Substitutions in an antibody Fv designed against Secundilactobacillus acylphosphatase

The starting design is an antibody Fv, a paired heavy and light variable domain, sitting across a glycine-rich loop of an acylphosphatase from Secundilactobacillus and reaching onto the neighbouring helix and a second loop.

Target sequence: MSAYQLTVYGRVQGVGFRWSTLRLATEMKMAGTVKNLLDGSVQIVIEGPEEKIAVFIEKLEHNLTPFAKVSSIDKQPIPNQNLTDFQIID

Starting design: VH: QVHLEESGGGLVKPGGSLRLSCVASGFTFSSSDMSWIRQAPGKGLEWLSYINEDGSFTSNADSMKGRFTISRDNARSSLYLQVHSLRVEDTAVYYCARVGDEEDGIPQAFLHWGQGTLVTVSS VL: QSALTQPPSASGTPGQRVTISCSGSSSNVGVEDVHWYQQLPGTAPKLLIYSNSRRPSGVPDRFSGSRSGTSASLAISGLRSEDEADYYCAAFDVIGEGWVFGTGTKVTVL

This is the structural model for those sequences.
């Protein structure tokens, strides 16, 4: 089991991206969090098997919502947080 | 410095059509998402339509599907709203608005508005 | 698709604090930022507050906003006669895939 902090850049705030991320993670049965950052990016914490995390990131980059446009994703390993669900946080 | 100027409003009979225009200046039009919003006399604001910077994505409010078509001409710095099958309840001032983005620091708000063009639908 | 709910009016005397509520749902105010627009009589709307609580350049700090749960609030402290206007909240709705505006609040300065 691995954990990552992702920073998602692009047109990703105010367009339903956090909600679509919640739906995706719930569908994939993955735990984590998603929040808006003040610089206009979105921060995601995601936990799970490396294979599932790779699929999750691929789906974030492509057609998650038609209003959003992901320019890049910065990926940083973090210690496991032992999260049990996926939540939008402040 | 930013200016948005709507035109093409007027008196039209029910069932008629109009093409509304919005000419933009003072910003890079081809890098901005745009929207149309209307306001019936004495009523509130209603979002109508959205178009991204290159026109590859558009969206209309559900109540307007099939009757309104947003488009843009980036070479002319112009935004359009084609309105069909007009009804009396479509009587309103129609505003074009620039949607803010990450570079503005004001994402997904209607940052700049024109003065509006009045459409009156009356028999 | 439904408009966000605002009180139809609010009033105060000069110098008072006026608050305006904006009630939405879990598909809009509950998950997306709220913006506020001021519409002075006979004019186009103007962005007043964005991203729940931030002010564009030129908006005085006596205007403030907040969001909690499925509700948002605009406060006008030190009320002045030039604040007499209509005020609208707005948010993106993730189910309807578009923006929804509040029903509007007319602020009167007595």

Every structure and binding outcome here is a prediction, with no measured affinity behind it. Antibody residues carry H: or L: and are numbered sequentially along each chain, while target residues have no prefix.

H:Q108 and L:F92 lie against the loop around G14 and V15. L:E32 hydrogen-bonds to the G14 and G16 backbone and forms a salt bridge with R18. On the helix, L:V31, L:V94 and L:I95 meet W19. In the second loop, F67 is surrounded by H:Y50, H:F57, H:S59, L:F92 and L:W99. Salt bridges also join H:D33 to R11 and L:R67 to D90. Each mutant is compared with the parent sequence, meaning the best design so far.

The H:E102K/L:D33F/L:V94I change is predicted to hurt binding badly. In the parent, H:E102 (CDR-H3) grazes G10 and G40, L:D33 (CDR-L1) grazes R18 and N36, and L:V94 (CDR-L3) rests on W19. The mutant has no reliable pose. Removing two acids near an arginine-bearing surface may be the problem.

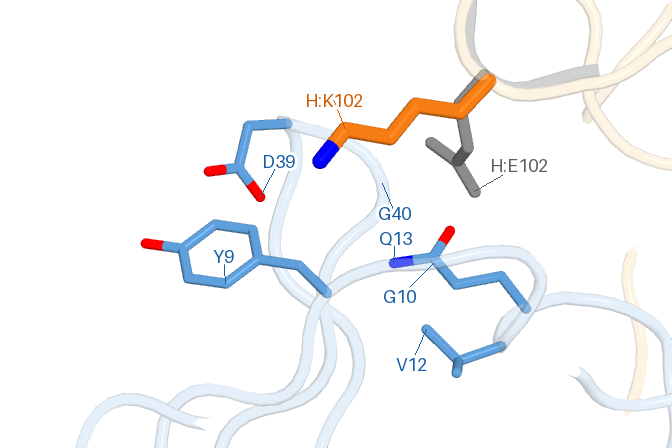
H:E102K near target G10, Q13, D39 and G40, with the old side chain gray, the new one orange and target residues blue, as in all close-ups. Throughout, dashed lines are the polar contacts of just the one model drawn; the description keeps to bonds found in a majority of the models.

From what the model says, H:F110L/L:W99R likely enhances binding. Position H:110 in CDR-H3 has no lasting target contact with either side chain. In CDR-L3, the tryptophan lay against F67, which the arginine only brushes. These contacts do not explain the gain. Both substitutions enter the parent sequence.

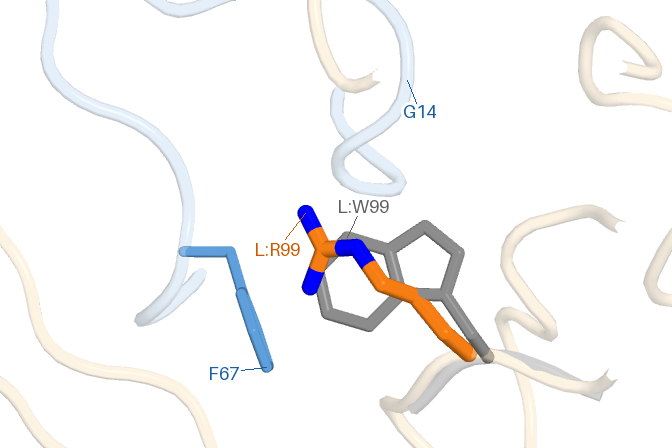
L:W99R with target G14 and F67.

Following H:P107Y/L:V31I/L:F92L, the modelled complex is much less stable and cannot be placed with confidence. In the parent, H:P107 (CDR-H3) touches Q13, L:V31 (CDR-L1) bonds to R18 through its backbone, and L:F92 (CDR-L3) spans G14, V15, G16 and F67. Leucine may cover that stretch less well than a flat ring, though its effect is not isolated.

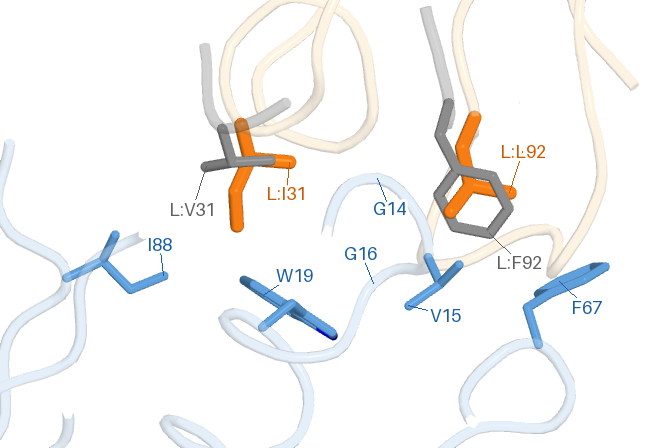
L:F92L and L:V31I with target G14, V15, G16, W19 and F67.

The H:S31Y/H:Y50E/L:V94R change is expected to weaken binding sharply, and no dependable pose emerges. H:S31 in CDR-H1 had no regular contact, but H:Y50 in CDR-H2 lay against F67 and L:V94 against W19. Putting charges beside both aromatic residues plausibly spoils their nonpolar surroundings.

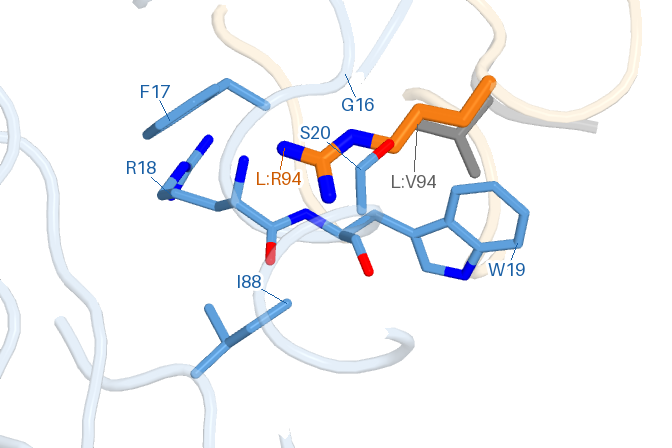
L:V94R laid onto the parent's pose, near target R18, W19 and I88.

According to the model, H:S59V/H:Q108L/L:E32D likely diminishes binding greatly, leaving the pose uncertain. H:S59 (CDR-H2) had touched F67, and H:Q108 (CDR-H3) G14 and V15. Aspartate keeps the charge of L:E32 in CDR-L1 but is one carbon shorter, so it may not reach both the loop backbone and R18.

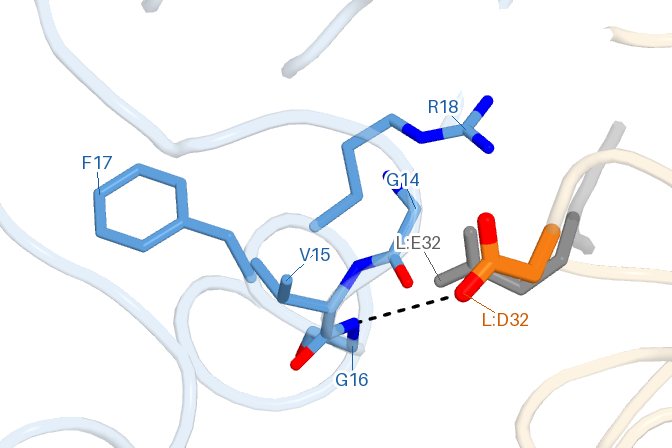
L:E32D beside the target stretch from G14 to R18.

Following H:E102D/H:P107Y, the predicted complex is less stable. The shorter acid loses its faint contact with G10 and R11. The tyrosine gives up the proline's contact with Q13, instead lying on G40 and hydrogen-bonding to the D39 and G40 backbone. New hydrogen bonds evidently do not guarantee a better design.

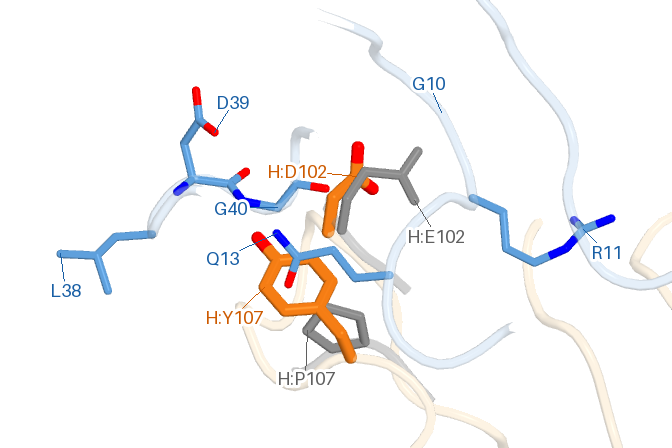
H:P107Y and H:E102D with target R11, Q13, D39 and G40.

The H:F57Y/H:P107Y change hurts predicted binding severely. In the parent, H:F57 of CDR-H2 covers P66 and F67, while H:P107 meets Q13. With tyrosine at both positions the model finds no convincing arrangement, so no new contacts can explain the loss.

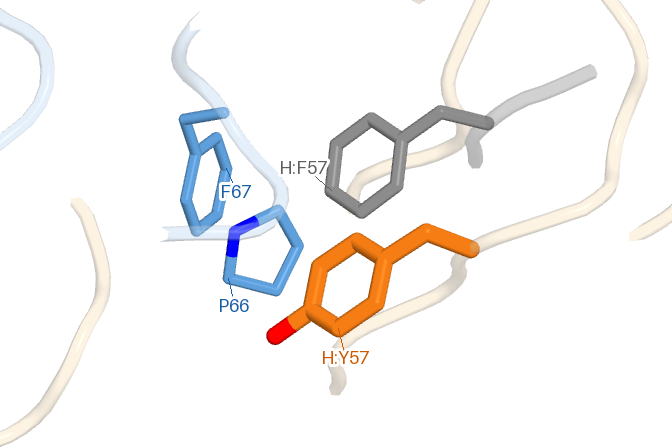
H:F57Y with target P66 and F67.

The model suggests that H:V99P/H:E102D/H:G105E, all in CDR-H3, enhances binding. H:99 stays clear of the target, H:D102 skims G10, D39 and G40, and H:E105 reaches D39 where glycine made no lasting contact. Elsewhere, H:Q108 gains contact with R11, and L:D33 forms a salt bridge with R18 and a hydrogen bond with N36. Adding a proline and removing a glycine may stiffen the loop in a useful shape. All three substitutions are carried forward.

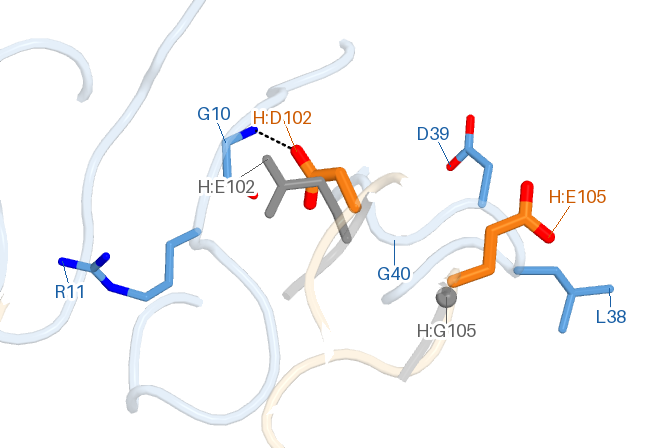
H:E102D and H:G105E with target G10, R11, D39 and G40.

With H:Y50F/L:R54S/L:V94L, the complex is predicted to be far less stable, and its pose is unresolved. L:R54 in CDR-L2 had lain against L38 and hydrogen-bonded to its backbone, a reach serine probably lacks. The other substitutions remove a hydroxyl beside F67 and add bulk beside W19, and either could contribute.

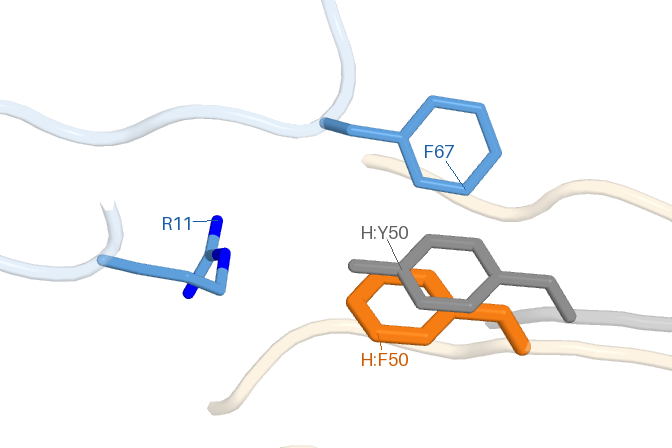
H:Y50F with target R11 and F67.

The H:S59R/L:E32L/L:F92L change is computed to hurt binding heavily. The Fv shifts, and H:R59 meets P66 where serine met F67. L:L32 has no carboxylate, so the G16 hydrogen bond and R18 salt bridge disappear. L:L92 retains V15 and F67 but loses G14 and G16. The H:D33 and H:E53 contacts with R11 also go. New contacts with P66 and N63 apparently cannot make up for this looser hold.

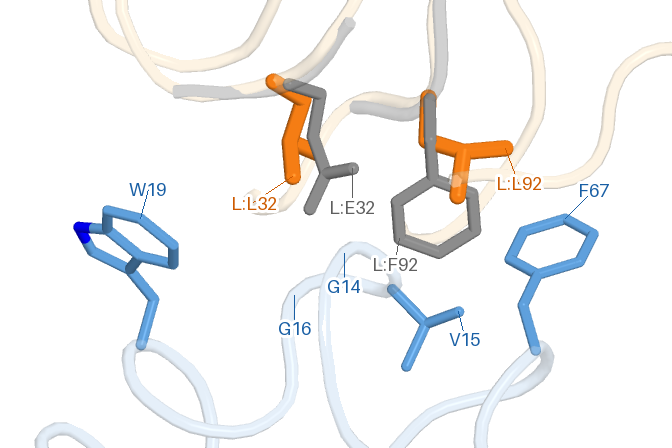
L:F92L and L:E32L with target G14, V15, G16, W19 and F67, the old binder laid onto the new pose.

From what the model says, H:F57Y/H:P107Y/L:V31I likely enhances binding. H:Y57 keeps P66 but lets go of F67. L:I31 keeps the backbone bond to R18 and adds contact with W19. H:Y107 now lies against R11 and V15 and hydrogen-bonds to the V12 and Q13 backbone. Around it, H:D102 takes over a salt bridge to R11 as H:E53 loses one, H:E105 moves from D39 to G40, and H:Q108 bonds to the Q13 backbone.

The same two tyrosines fared very poorly before, so their value seems to depend on the altered CDR-H3, on L:I31, or on both. This mutant becomes the parent sequence.

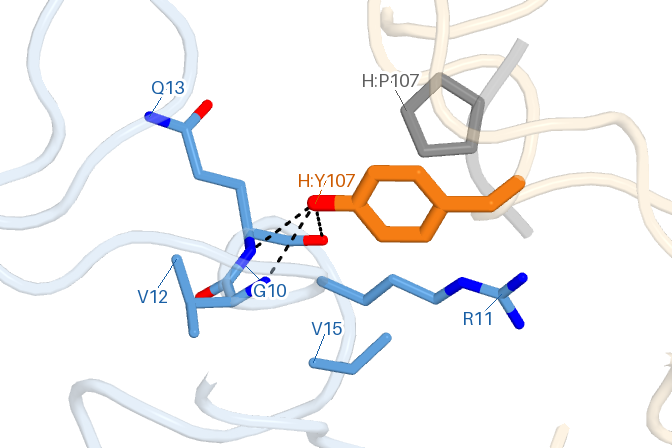
H:P107Y with target R11, V12, Q13 and V15, the old binder laid onto the new pose.

Following H:Y57F/H:Y107F/L:R99W, the modelled complex is far less stable. H:F57 and L:W99 both regain F67, but the pose shifts and H:F107 ends up against D39 and G40. The bonds from H:107 and H:Q108 to the loop backbone vanish, as does the H:D102 salt bridge. The missing hydroxyl may be what held this ring in place.

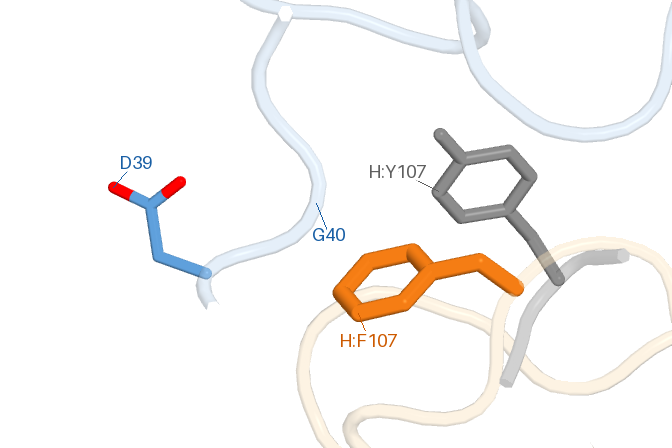
H:Y107F with target D39 and G40, the old binder laid onto the new pose.

The H:Y50K/L:I31Y/L:F92I change is predicted to cost a great deal of binding. H:K50 still touches F67 and adds a bond to the P66 backbone, while L:Y31 spreads across G16, R18, W19 and I88. However, L:I92 loses G16, L:E32 trades its G14 backbone bond for V15, and H:E105 leaves G40. The fit along the glycine-rich loop may matter more than extra contact elsewhere.

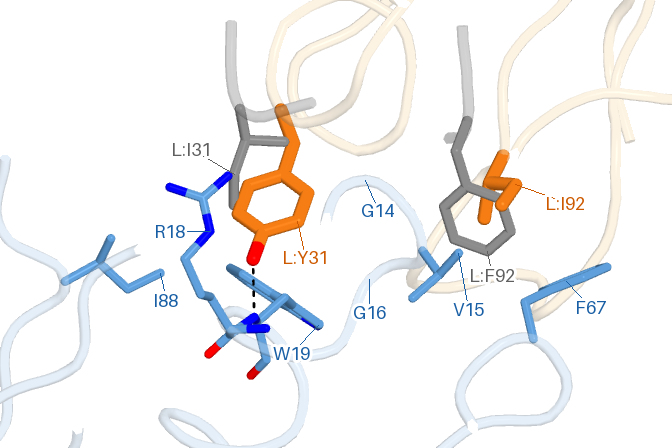
L:I31Y and L:F92I with target G16, R18, W19, F67 and I88.

By the model's account, H:E53H/H:S59A/L:I31K likely diminishes binding drastically, and no trustworthy pose remains. Histidine removes the CDR-H2 acid that paired with K69, while lysine puts a positive charge where isoleucine met W19, close to R18. Both seem more disruptive than trimming H:S59, which only grazed F67.

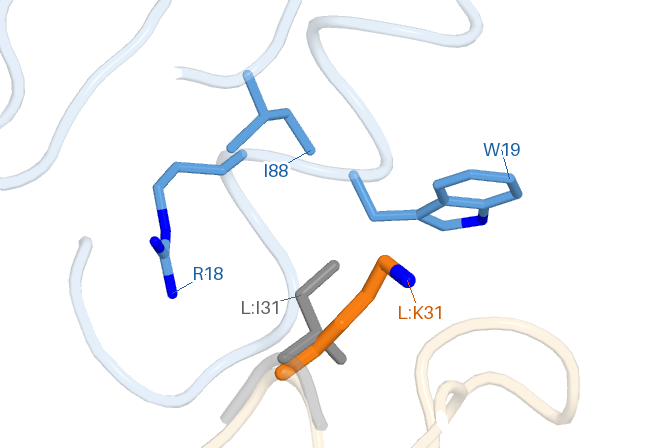
L:I31K with target R18, W19 and I88.

After H:Y50E/H:Y107F/L:I31L, the predicted complex is much less stable. H:E50 still touches F67, although an acid is a poor partner for that ring, and L:L31 preserves the isoleucine's contacts. Once more the pose shifts, H:F107 moves to G40, and H:D102 and H:Q108 lose their bonds to R11 and Q13. The repetition strengthens the case for the tyrosine hydroxyl.

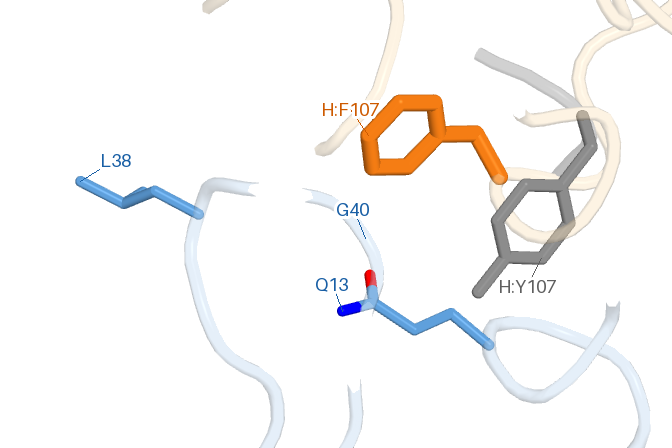
H:Y107F with target Q13, L38 and G40, the old binder laid onto the new pose.

The H:E53Y/H:Y57H/L:E32D change is expected to hurt binding greatly, with no settled pose. It removes the acid facing K69, alters the ring on P66, and shortens the glutamate that reached G14, G16 and R18. Both mutants with aspartate at L:32 fare this way, though each carries other substitutions.

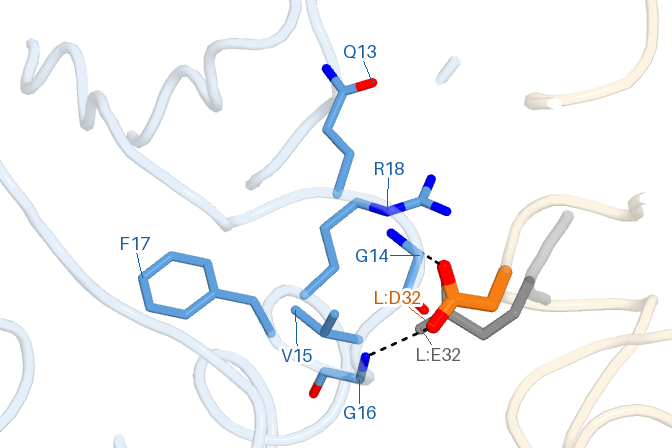
L:E32D beside the target stretch from Q13 to R18.

From what the model says, H:S32D/L:G98T likely has little effect on binding. In CDR-H1, H:D32 forms a salt bridge with R11 where serine had no lasting contact. In CDR-L3, L:T98 loses the glycine's slight touch on F67, which L:E97 now meets. R11 already has acidic partners, so another may add little. The parent sequence is kept.

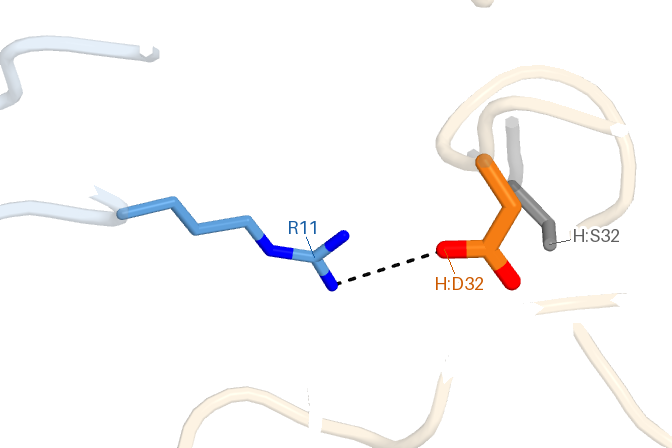
H:S32D with target R11.

Following H:S59K/H:Y107R/L:I95L, the computed complex is far less stable. H:K59 lies more fully against F67, and L:L95 in CDR-L3 keeps the contact with W19. H:R107 abandons the tyrosine's site for G40 and the D39 backbone, and H:D102 and H:Q108 again lose their bonds. Arginine can donate hydrogen bonds, but its charge and shape probably suit a place beside R11 poorly.

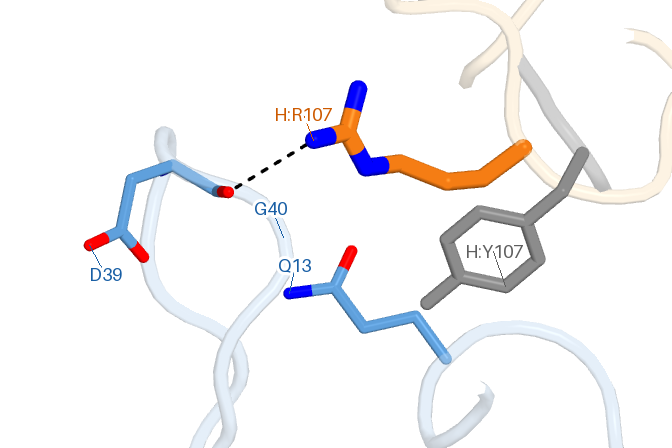
H:Y107R with target Q13, D39 and G40, the old binder laid onto the new pose.

The best design overall is the parent sequence produced by H:F57Y/H:P107Y/L:V31I. Relative to the start it carries H:F57Y/H:V99P/H:E102D/H:G105E/H:P107Y/H:F110L/L:V31I/L:W99R. Its predicted binding is far better, and its interface is modelled with confidence.

Final design: VH: QVHLEESGGGLVKPGGSLRLSCVASGFTFSSSDMSWIRQAPGKGLEWLSYINEDGSYTSNADSMKGRFTISRDNARSSLYLQVHSLRVEDTAVYYCARPGDDEDEIYQALLHWGQGTLVTVSS VL: QSALTQPPSASGTPGQRVTISCSGSSSNVGIEDVHWYQQLPGTAPKLLIYSNSRRPSGVPDRFSGSRSGTSASLAISGLRSEDEADYYCAAFDVIGEGRVFGTGTKVTVL

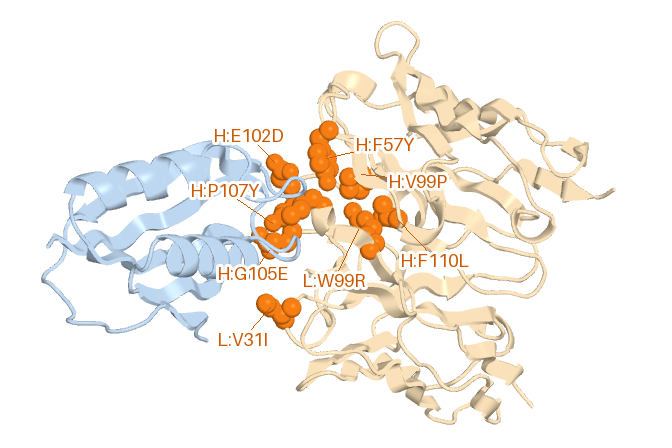
The whole final complex, with the target pale blue, the binder pale orange and side chains that differ from the start as orange spheres.

The predictions favor a binder that grips the loop from V12 to G16 by its backbone. That means tyrosine at H:107, glutamine at H:108, a full-length glutamate at L:32 and a flat phenylalanine at L:92. They also favor acids facing the target's basic residues: H:D33 and H:D102 for R11, H:D33 and H:E53 for K69, and L:E32 for R18. W19 is best served by the branched nonpolar side chains L:I31, L:V94 and L:I95, while H:Y50 and H:Y57 supply rings for F67 and P66.

The modelled results argue against shortening or neutralizing L:E32, replacing L:F92 with an aliphatic residue, exchanging H:Y107 for phenylalanine or arginine, and placing charges at H:50, L:31 or L:94. Extra contact with F67 or another acid at R11 is not reliably rewarded. Because substitutions always came in groups, these preferences are inferences, and the tyrosine at H:107 is favored only with the surrounding residues of the final design.